The starting design was an 83-residue helical minibinder, modelled with its third helix lying against a largely helical surface of its target, an OmpH family outer membrane protein. All structures and binding effects described here were predicted by computation, and none was measured.

Target sequence: MKKALVIIALSVFAVSCNKTAEVKEVKTAYVDTSVLMKEYTEAKDLEAKYKAQAEEKGRQLQAEISRFKQDAANFQSQAQANGQAWAQQRGAELQKREQQLGYAQQALAQQLQQESGVEMDSLVSGVKKFIKEYGKKNGYSYIYGTGDAATVLYAEDKYDITKEIIKELNDKYKAAPKADAKPATETKEGEAKK

Starting design: SEAFREAKRLLEELRDSGGKDPARARRLMREIRRALIELPRDDDGEEPSFEDTFMAPFYFRMLALMFGADEELRRVQRALRSR

Structure prediction before any mutation:
Amino acid sequence: MKKALVIIALSVFAVSCNKTAEVKEVKTAYVDTSVLMKEYTEAKDLEAKYKAQAEEKGRQLQAEISRFKQDAANFQSQAQANGQAWAQQRGAELQKREQQLGYAQQALAQQLQQESGVEMDSLVSGVKKFIKEYGKKNGYSYIYGTGDAATVLYAEDKYDITKEIIKELNDKYKAAPKADAKPATETKEGEAKK
Amino acid sequence: SEAFREAKRLLEELRDSGGKDPARARRLMREIRRALIELPRDDDGEEPSFEDTFMAPFYFRMLALMFGADEELRRVQRALRSR
Repeated sequence: MKKALVIIALSVFAVSCNKTAEVKEVKTAYVDTSVLMKEYTEAKDLEAKYKAQAEEKGRQLQAEISRFKQDAANFQSQAQANGQAWAQQRGAELQKREQQLGYAQQALAQQLQQESGVEMDSLVSGVKKFIKEYGKKNGYSYIYGTGDAATVLYAEDKYDITKEIIKELNDKYKAAPKADAKPATETKEGEAKK
Repeated sequence: SEAFREAKRLLEELRDSGGKDPARARRLMREIRRALIELPRDDDGEEPSFEDTFMAPFYFRMLALMFGADEELRRVQRALRSR
């Protein structure tokens, strides 16, 4: 009787250990965030938008800087030819132009950094929210991405859901109202090479 | 500039291969941060375009946000904000 109870208790204990190991299987997945940002249409549109703005406005600014540098390079010989009064007035004008161009460059950089930062933060937050909801809906316990505390040294291809996530994000983005989904190419209207 | 060219190369490497090697991605982000912070001090005579000087921090911010590298991002933002 005592030995039979001990055997039964040990059998239940051993079965519990086995069941615990088998029952504790955790549904996990991996998302390659580098591939996600390369292939997500909203991210590509945001990149193209700010690349086009930086190119257009930067070219305009660079043309003004180049004209200033040319005028400044010519100043020394023109001062010799035109005399002291001319040189004093022209030198002051060039110095003011240099300062104004410096302020314009700084202002442009700050404007684009602030505008792009707001849109970028919103985009990344939206992606993270979508992945969280996707995990809940599909019964995932963990979805790993780049930069999480967990380091993934190896994963089977079946755990990589990157393509599925990209497809659903892109489908959602295409269905969104157009006012928020305009590609940067509209802001690049006809002024490339100015 | 040599620092700008290095930052571009490292950003491309991070974008193309960083997603499945988090340790390498963190190392690359530290190197990119260093290169971006040193851009104003690198004087090899050739100045990058405004587009290039804007787009390198732009790409870094996007990748840092996705990698959860907030500390590296704040350091770059602080350095760039002083100009």

Along binder helix 3, F50, F54 and F58 lay between the target stretches L46 to G58 and L108 to M120. Further on, binder M62, L65 and M66 covered a patch that included target M37, M120 and V124. Binder helix 1 reached target K38 through R15 and D16. This design served as the template, the best design so far, on which each variant was built and against which it was compared.

E47V replaced a binder loop glutamate that formed a salt bridge with target K69. The computed binding call was a loss, and the template was kept. Valine still rested against target K69 and hydrogen-bonded to it through the backbone, but the binder shifted. Among other changes, binder R41 gained a salt bridge with target E98, while binder F54 came away from target Y50. The charge pair may have helped position the binder, though the shift made the cause hard to isolate.

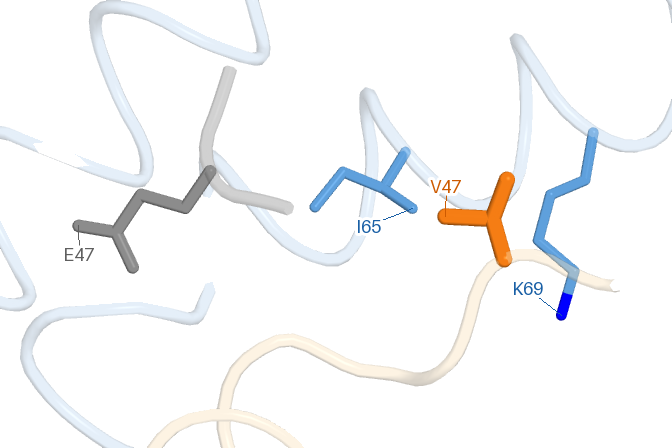
E47V beside target I65 and K69, with the old binder laid onto the new pose, the old side chain gray, the new one orange and target residues blue. Here and below, any dashes link polar atoms that lie close in one sampled model; the text follows the consensus of the predictions, so the two can differ.

G19N added a polar side chain at a binder loop glycine that only grazed target Y30 and T146. Following G19N, predicted binding to the target was reduced, so glycine stayed. Asparagine brushed target Y30, D32, S34 and T146 without settling against any of them. It probably restricted the loop's backbone and offered little in return.

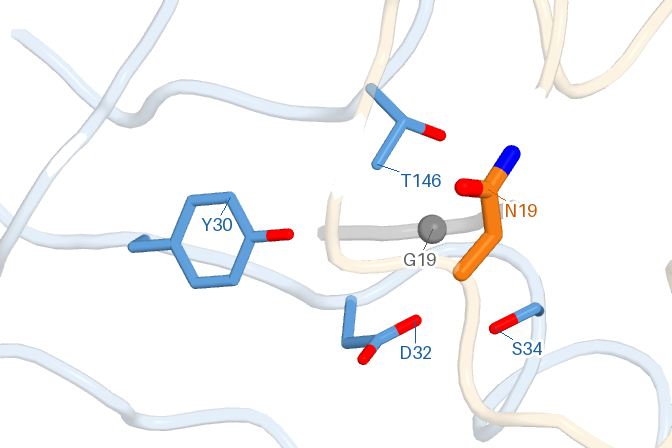
G19N with target Y30, D32, S34 and T146.

Y59R changed a tyrosine in binder helix 3 that lay against target E47 and hydrogen-bonded to it. Re: Y59R on this binder, the prediction was much looser binding, and the variant was dropped. It could not be placed reliably on the target, so no new contacts could be read. Although arginine can pair with glutamate, this site may depend on a rigid ring that both covers the surface and positions a hydrogen-bonding group.

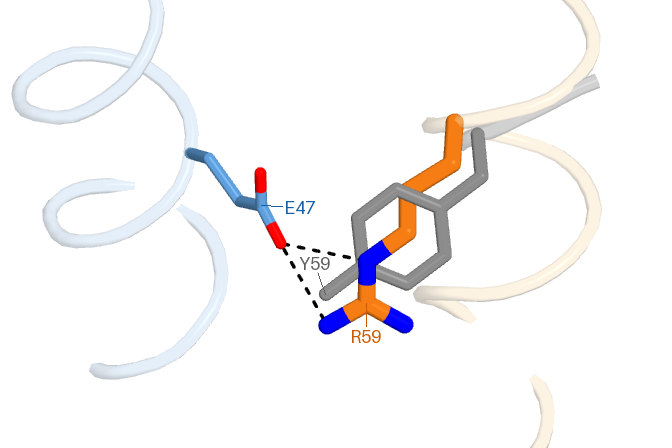
Y59R with target E47.

F58N put a small amide in place of a helix 3 phenylalanine surrounded by target L46, E47, Y50, S116 and M120. With F58N, the modelling indicated, the binder might well bind far less avidly, and F58 was retained. No dependable bound arrangement emerged. Asparagine was probably too short and too polar to fill a site lined by leucine, tyrosine and methionine.

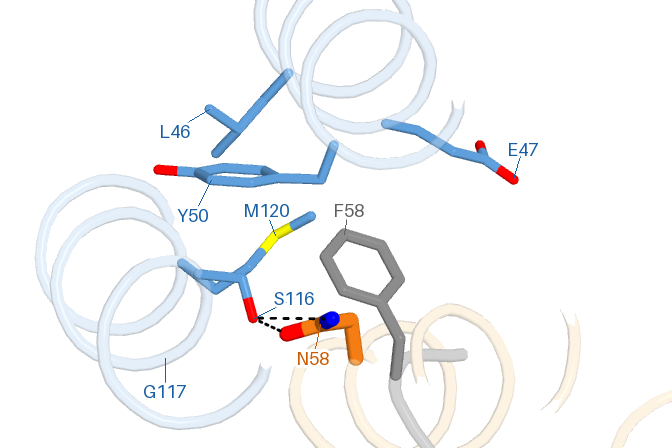
F58N among target L46, E47, Y50, S116, G117 and M120.

F50W enlarged an aromatic residue early in binder helix 3, where phenylalanine touched target A54, G58, L108, A109 and L112. Scoring of F50W placed its predicted binding far below the template's, and it was set aside. The position of the binder became uncertain. Small alanine and glycine residues let a ring come close to a helix backbone, so the site may have had no room for the larger indole.

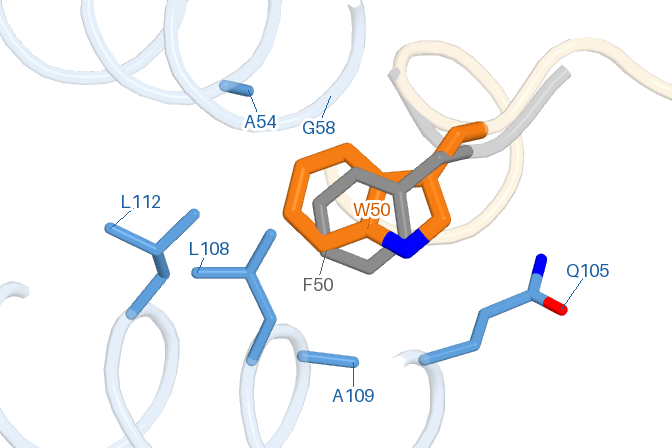
F50W among target A54, G58, Q105, L108, A109 and L112.

G19F placed an aromatic ring at the binder loop glycine that skimmed target Y30 and T146. The predicted binding call for G19F was a loss, leaving the template unchanged. Phenylalanine did settle against both target residues, so the added contact did not explain the result. Since a polar and a hydrophobic replacement had both fared worse, the likelier cause was that the loop needed glycine's flexibility or small size.

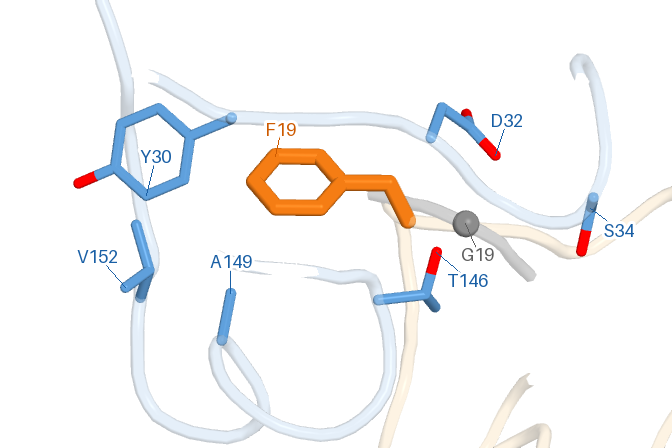
G19F with target Y30, D32, S34, T146, A149 and V152.

M55Q exchanged a helix 3 methionine, which leaned on target K51, for a polar residue of similar length. Following M55Q, computed binding was sharply reduced, and methionine was kept. The modelling gave no trustworthy placement for this variant. Lysine has a hydrocarbon stem beneath its charge, and methionine plausibly covered that stem better than an amide could.

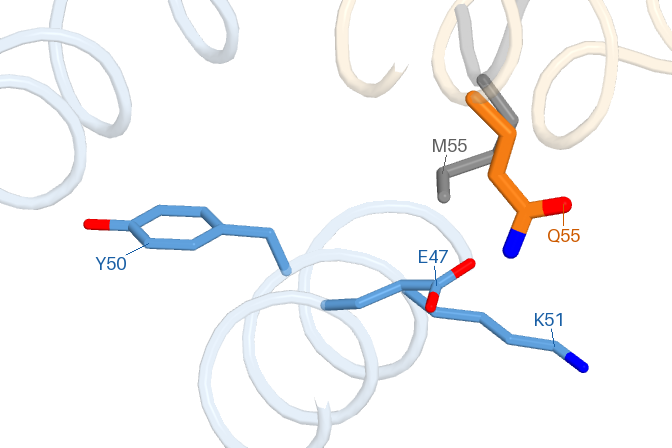
M55Q with target E47, Y50 and K51.

M62V shortened a helix 3 methionine that reached target M37 and M120. Re: M62V, much looser binding was predicted, and the substitution was not carried forward. How the variant would sit remained unresolved. Valine is also hydrophobic, but it is shorter, branches next to the backbone and is less suited to a helix. Lost reach, a less stable helix or both could have been responsible.

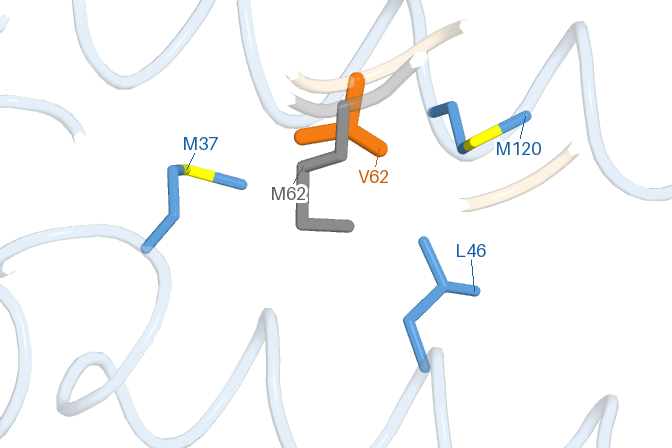
M62V with target M37, L46 and M120.

R15F replaced an arginine in binder helix 1 that lay against target K38. With R15F, by prediction, the binder might well bind the target more avidly, and this variant became the template. Phenylalanine itself made only glancing contact with target S34, V35 and K38. Elsewhere, binder L63 and F67 gained contact with target S34, and binder L65 with target D121. Removing a positive charge beside the target lysine may have eased repulsion and let helix 3 sit closer.

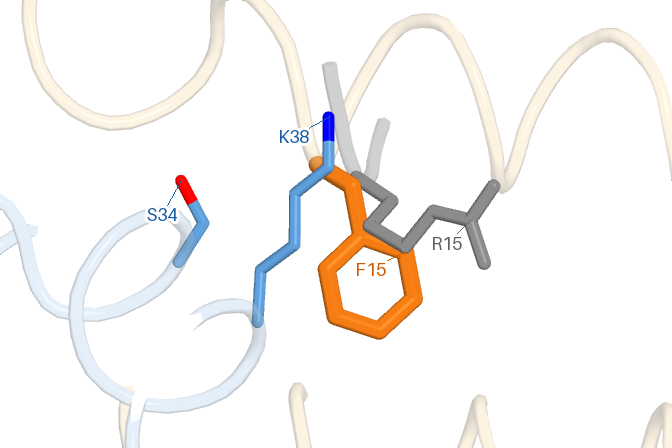
R15F with target S34 and K38.

R61L changed a helix 3 arginine that, in the template now carrying F15, touched target G117 and M120 and formed a salt bridge with target D121. Scoring of R61L put its expected binding far below the template's, so arginine stayed. No reliable complex was obtained. Leucine could offer hydrocarbon to the target methionine but no charge to the aspartate, which suggested that arginine's charge, its length or both mattered here.

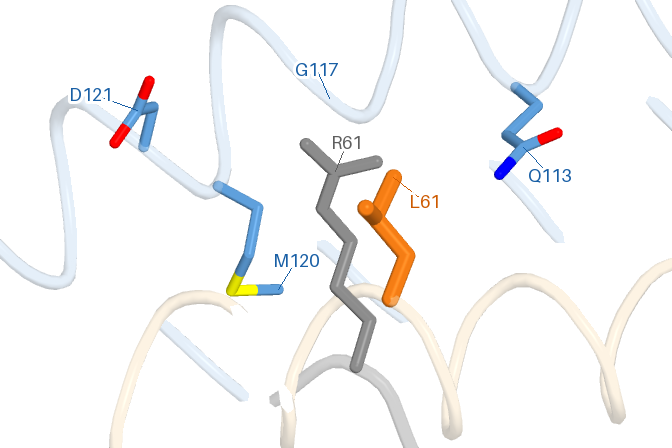
R61L with target Q113, G117, M120 and D121.

G18D introduced an acid at a binder loop glycine in faint contact with target S34 and T146. The modelled binding call for G18D was a large loss, and it was discarded. Aspartate only brushed target Y30 and D32. Binder K20 lost its salt bridge with target D160, and binder L63 and F67 left target S34. Repulsion from target D32, or the loss of glycine's backbone freedom, may have displaced the loop.

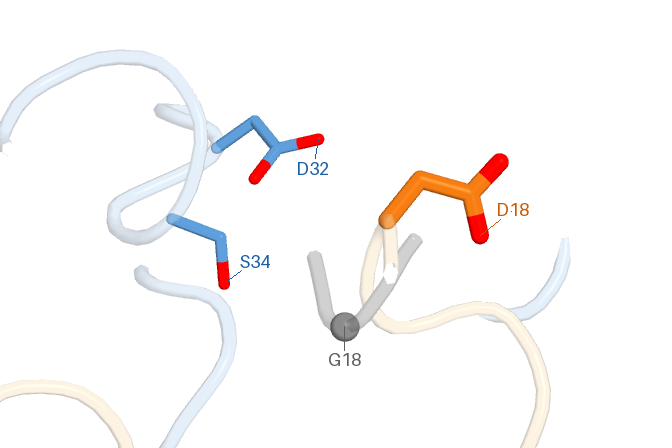
G18D with target D32 and S34.

K20R swapped one basic residue for another in the same binder loop, where lysine paired with target D160. Following K20R, predicted binding to the target was enhanced, and the template now carried both R15F and K20R. Arginine kept the salt bridge with target D160 and added one with target D32. It also lay against target Y30 and hydrogen-bonded to it. Its broad, flat guanidinium group probably engaged this cluster more fully than lysine's compact amine could.

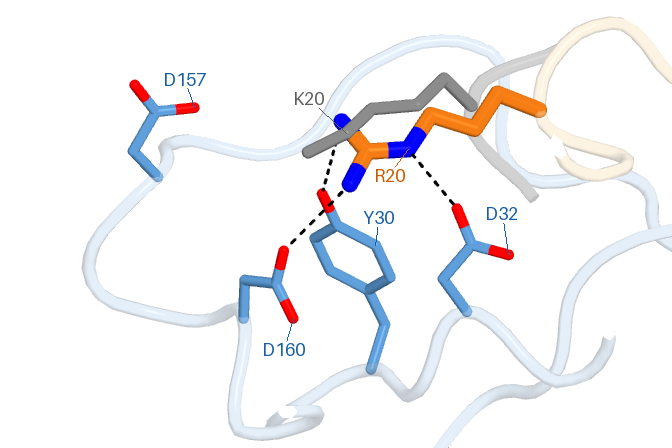
K20R with target Y30, D32, D157 and D160.

P22A replaced a proline in binder helix 2 that rested on target A150. Re: P22A on this binder, the computed result was far looser binding, and proline was retained. Alanine made only slight contact with target G147 and A149. Backbone hydrogen bonds from binder L14 to target S34 and from binder G19 to target G147 disappeared, as did the contact of binder A25 with target G147. Proline's rigid ring may have held the neighbouring backbone in register with the target loop.

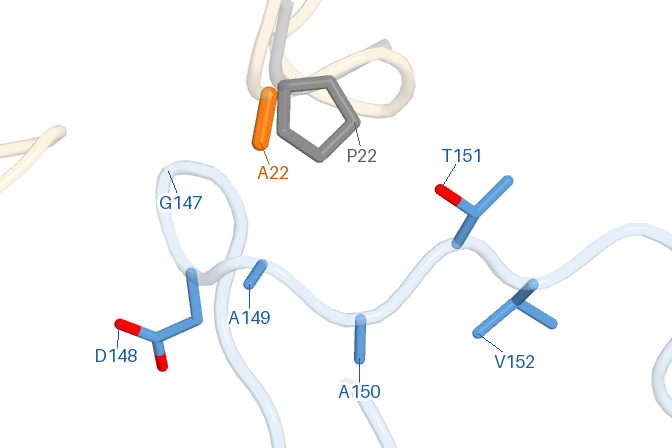
P22A beside the target stretch from G147 to V152.

L80Q put a polar side chain at a leucine in binder helix 4 that had no consistent contact with the target. With L80Q, the prediction ran, the binder might well bind far less avidly, so the template stood. Glutamine grazed target Q113, while binder G19 and A25 both lost their hold on target G147. The contacts at position 80 did not explain so large an effect. Leucine may have supported the binder's own fold, and through it the distant contacts.

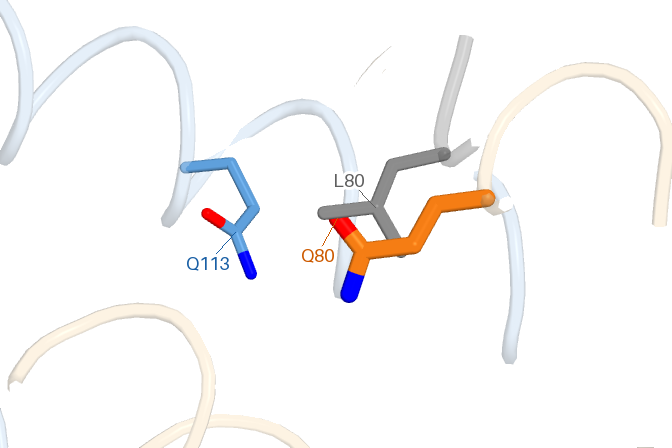
L80Q with target Q113.

P57L replaced a proline within binder helix 3 that made no lasting contact with the target. Scoring of P57L placed its predicted binding about level with the template's, and it was not adopted. Leucine lightly touched target Q113. Binder F15 gained contact with target S34 and binder E51 a salt bridge with target K51, while binder P22 left target A150. These small changes may have offset one another.

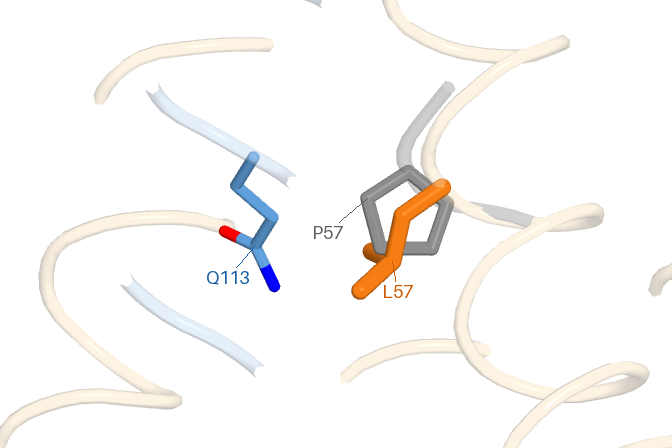
P57L with target Q113.

The best design overall carried R15F and K20R, and its predicted binding was far better than that of the starting design. Its interface was modelled with confidence.

Final design: SEAFREAKRLLEELFDSGGRDPARARRLMREIRRALIELPRDDDGEEPSFEDTFMAPFYFRMLALMFGADEELRRVQRALRSR

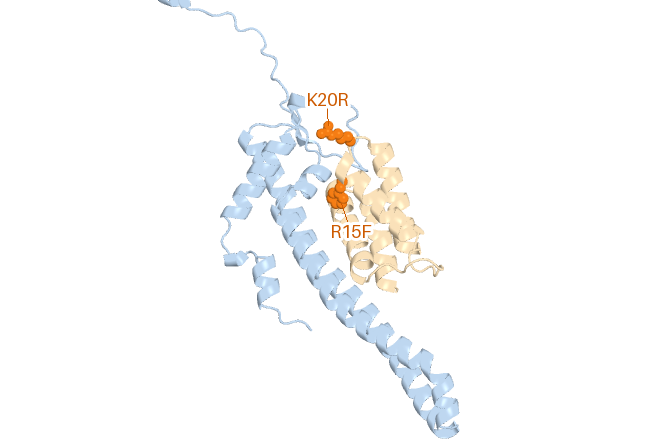
The whole final complex, with the target pale blue, the binder pale orange and the side chains changed by R15F and K20R shown as orange spheres.

The predictions favored a binder whose helix 3 carried the interface with closely fitted side chains. These were phenylalanine at binder positions 50 and 58, methionine at 55 and 62, tyrosine at 59 facing target E47, and arginine at 61 facing target D121. The single replacement tried at each was heavily disfavored, which argued against extra bulk at 50, polar amides at 55 and 58, a short branched residue at 62, arginine at 59 and an uncharged residue at 61. Binder F54, L65, M66 and F67 extended this surface but were not varied.

Beyond that helix, the predictions favored phenylalanine over arginine at binder position 15, beside target K38, and arginine over lysine at binder position 20, where it reached target Y30, D32 and D160. They also favored keeping the binder's E47 and the residues that appeared to set its shape: G18, G19, P22 and L80. Added side chains at the loop glycines were best avoided, even when they made new contact with the target.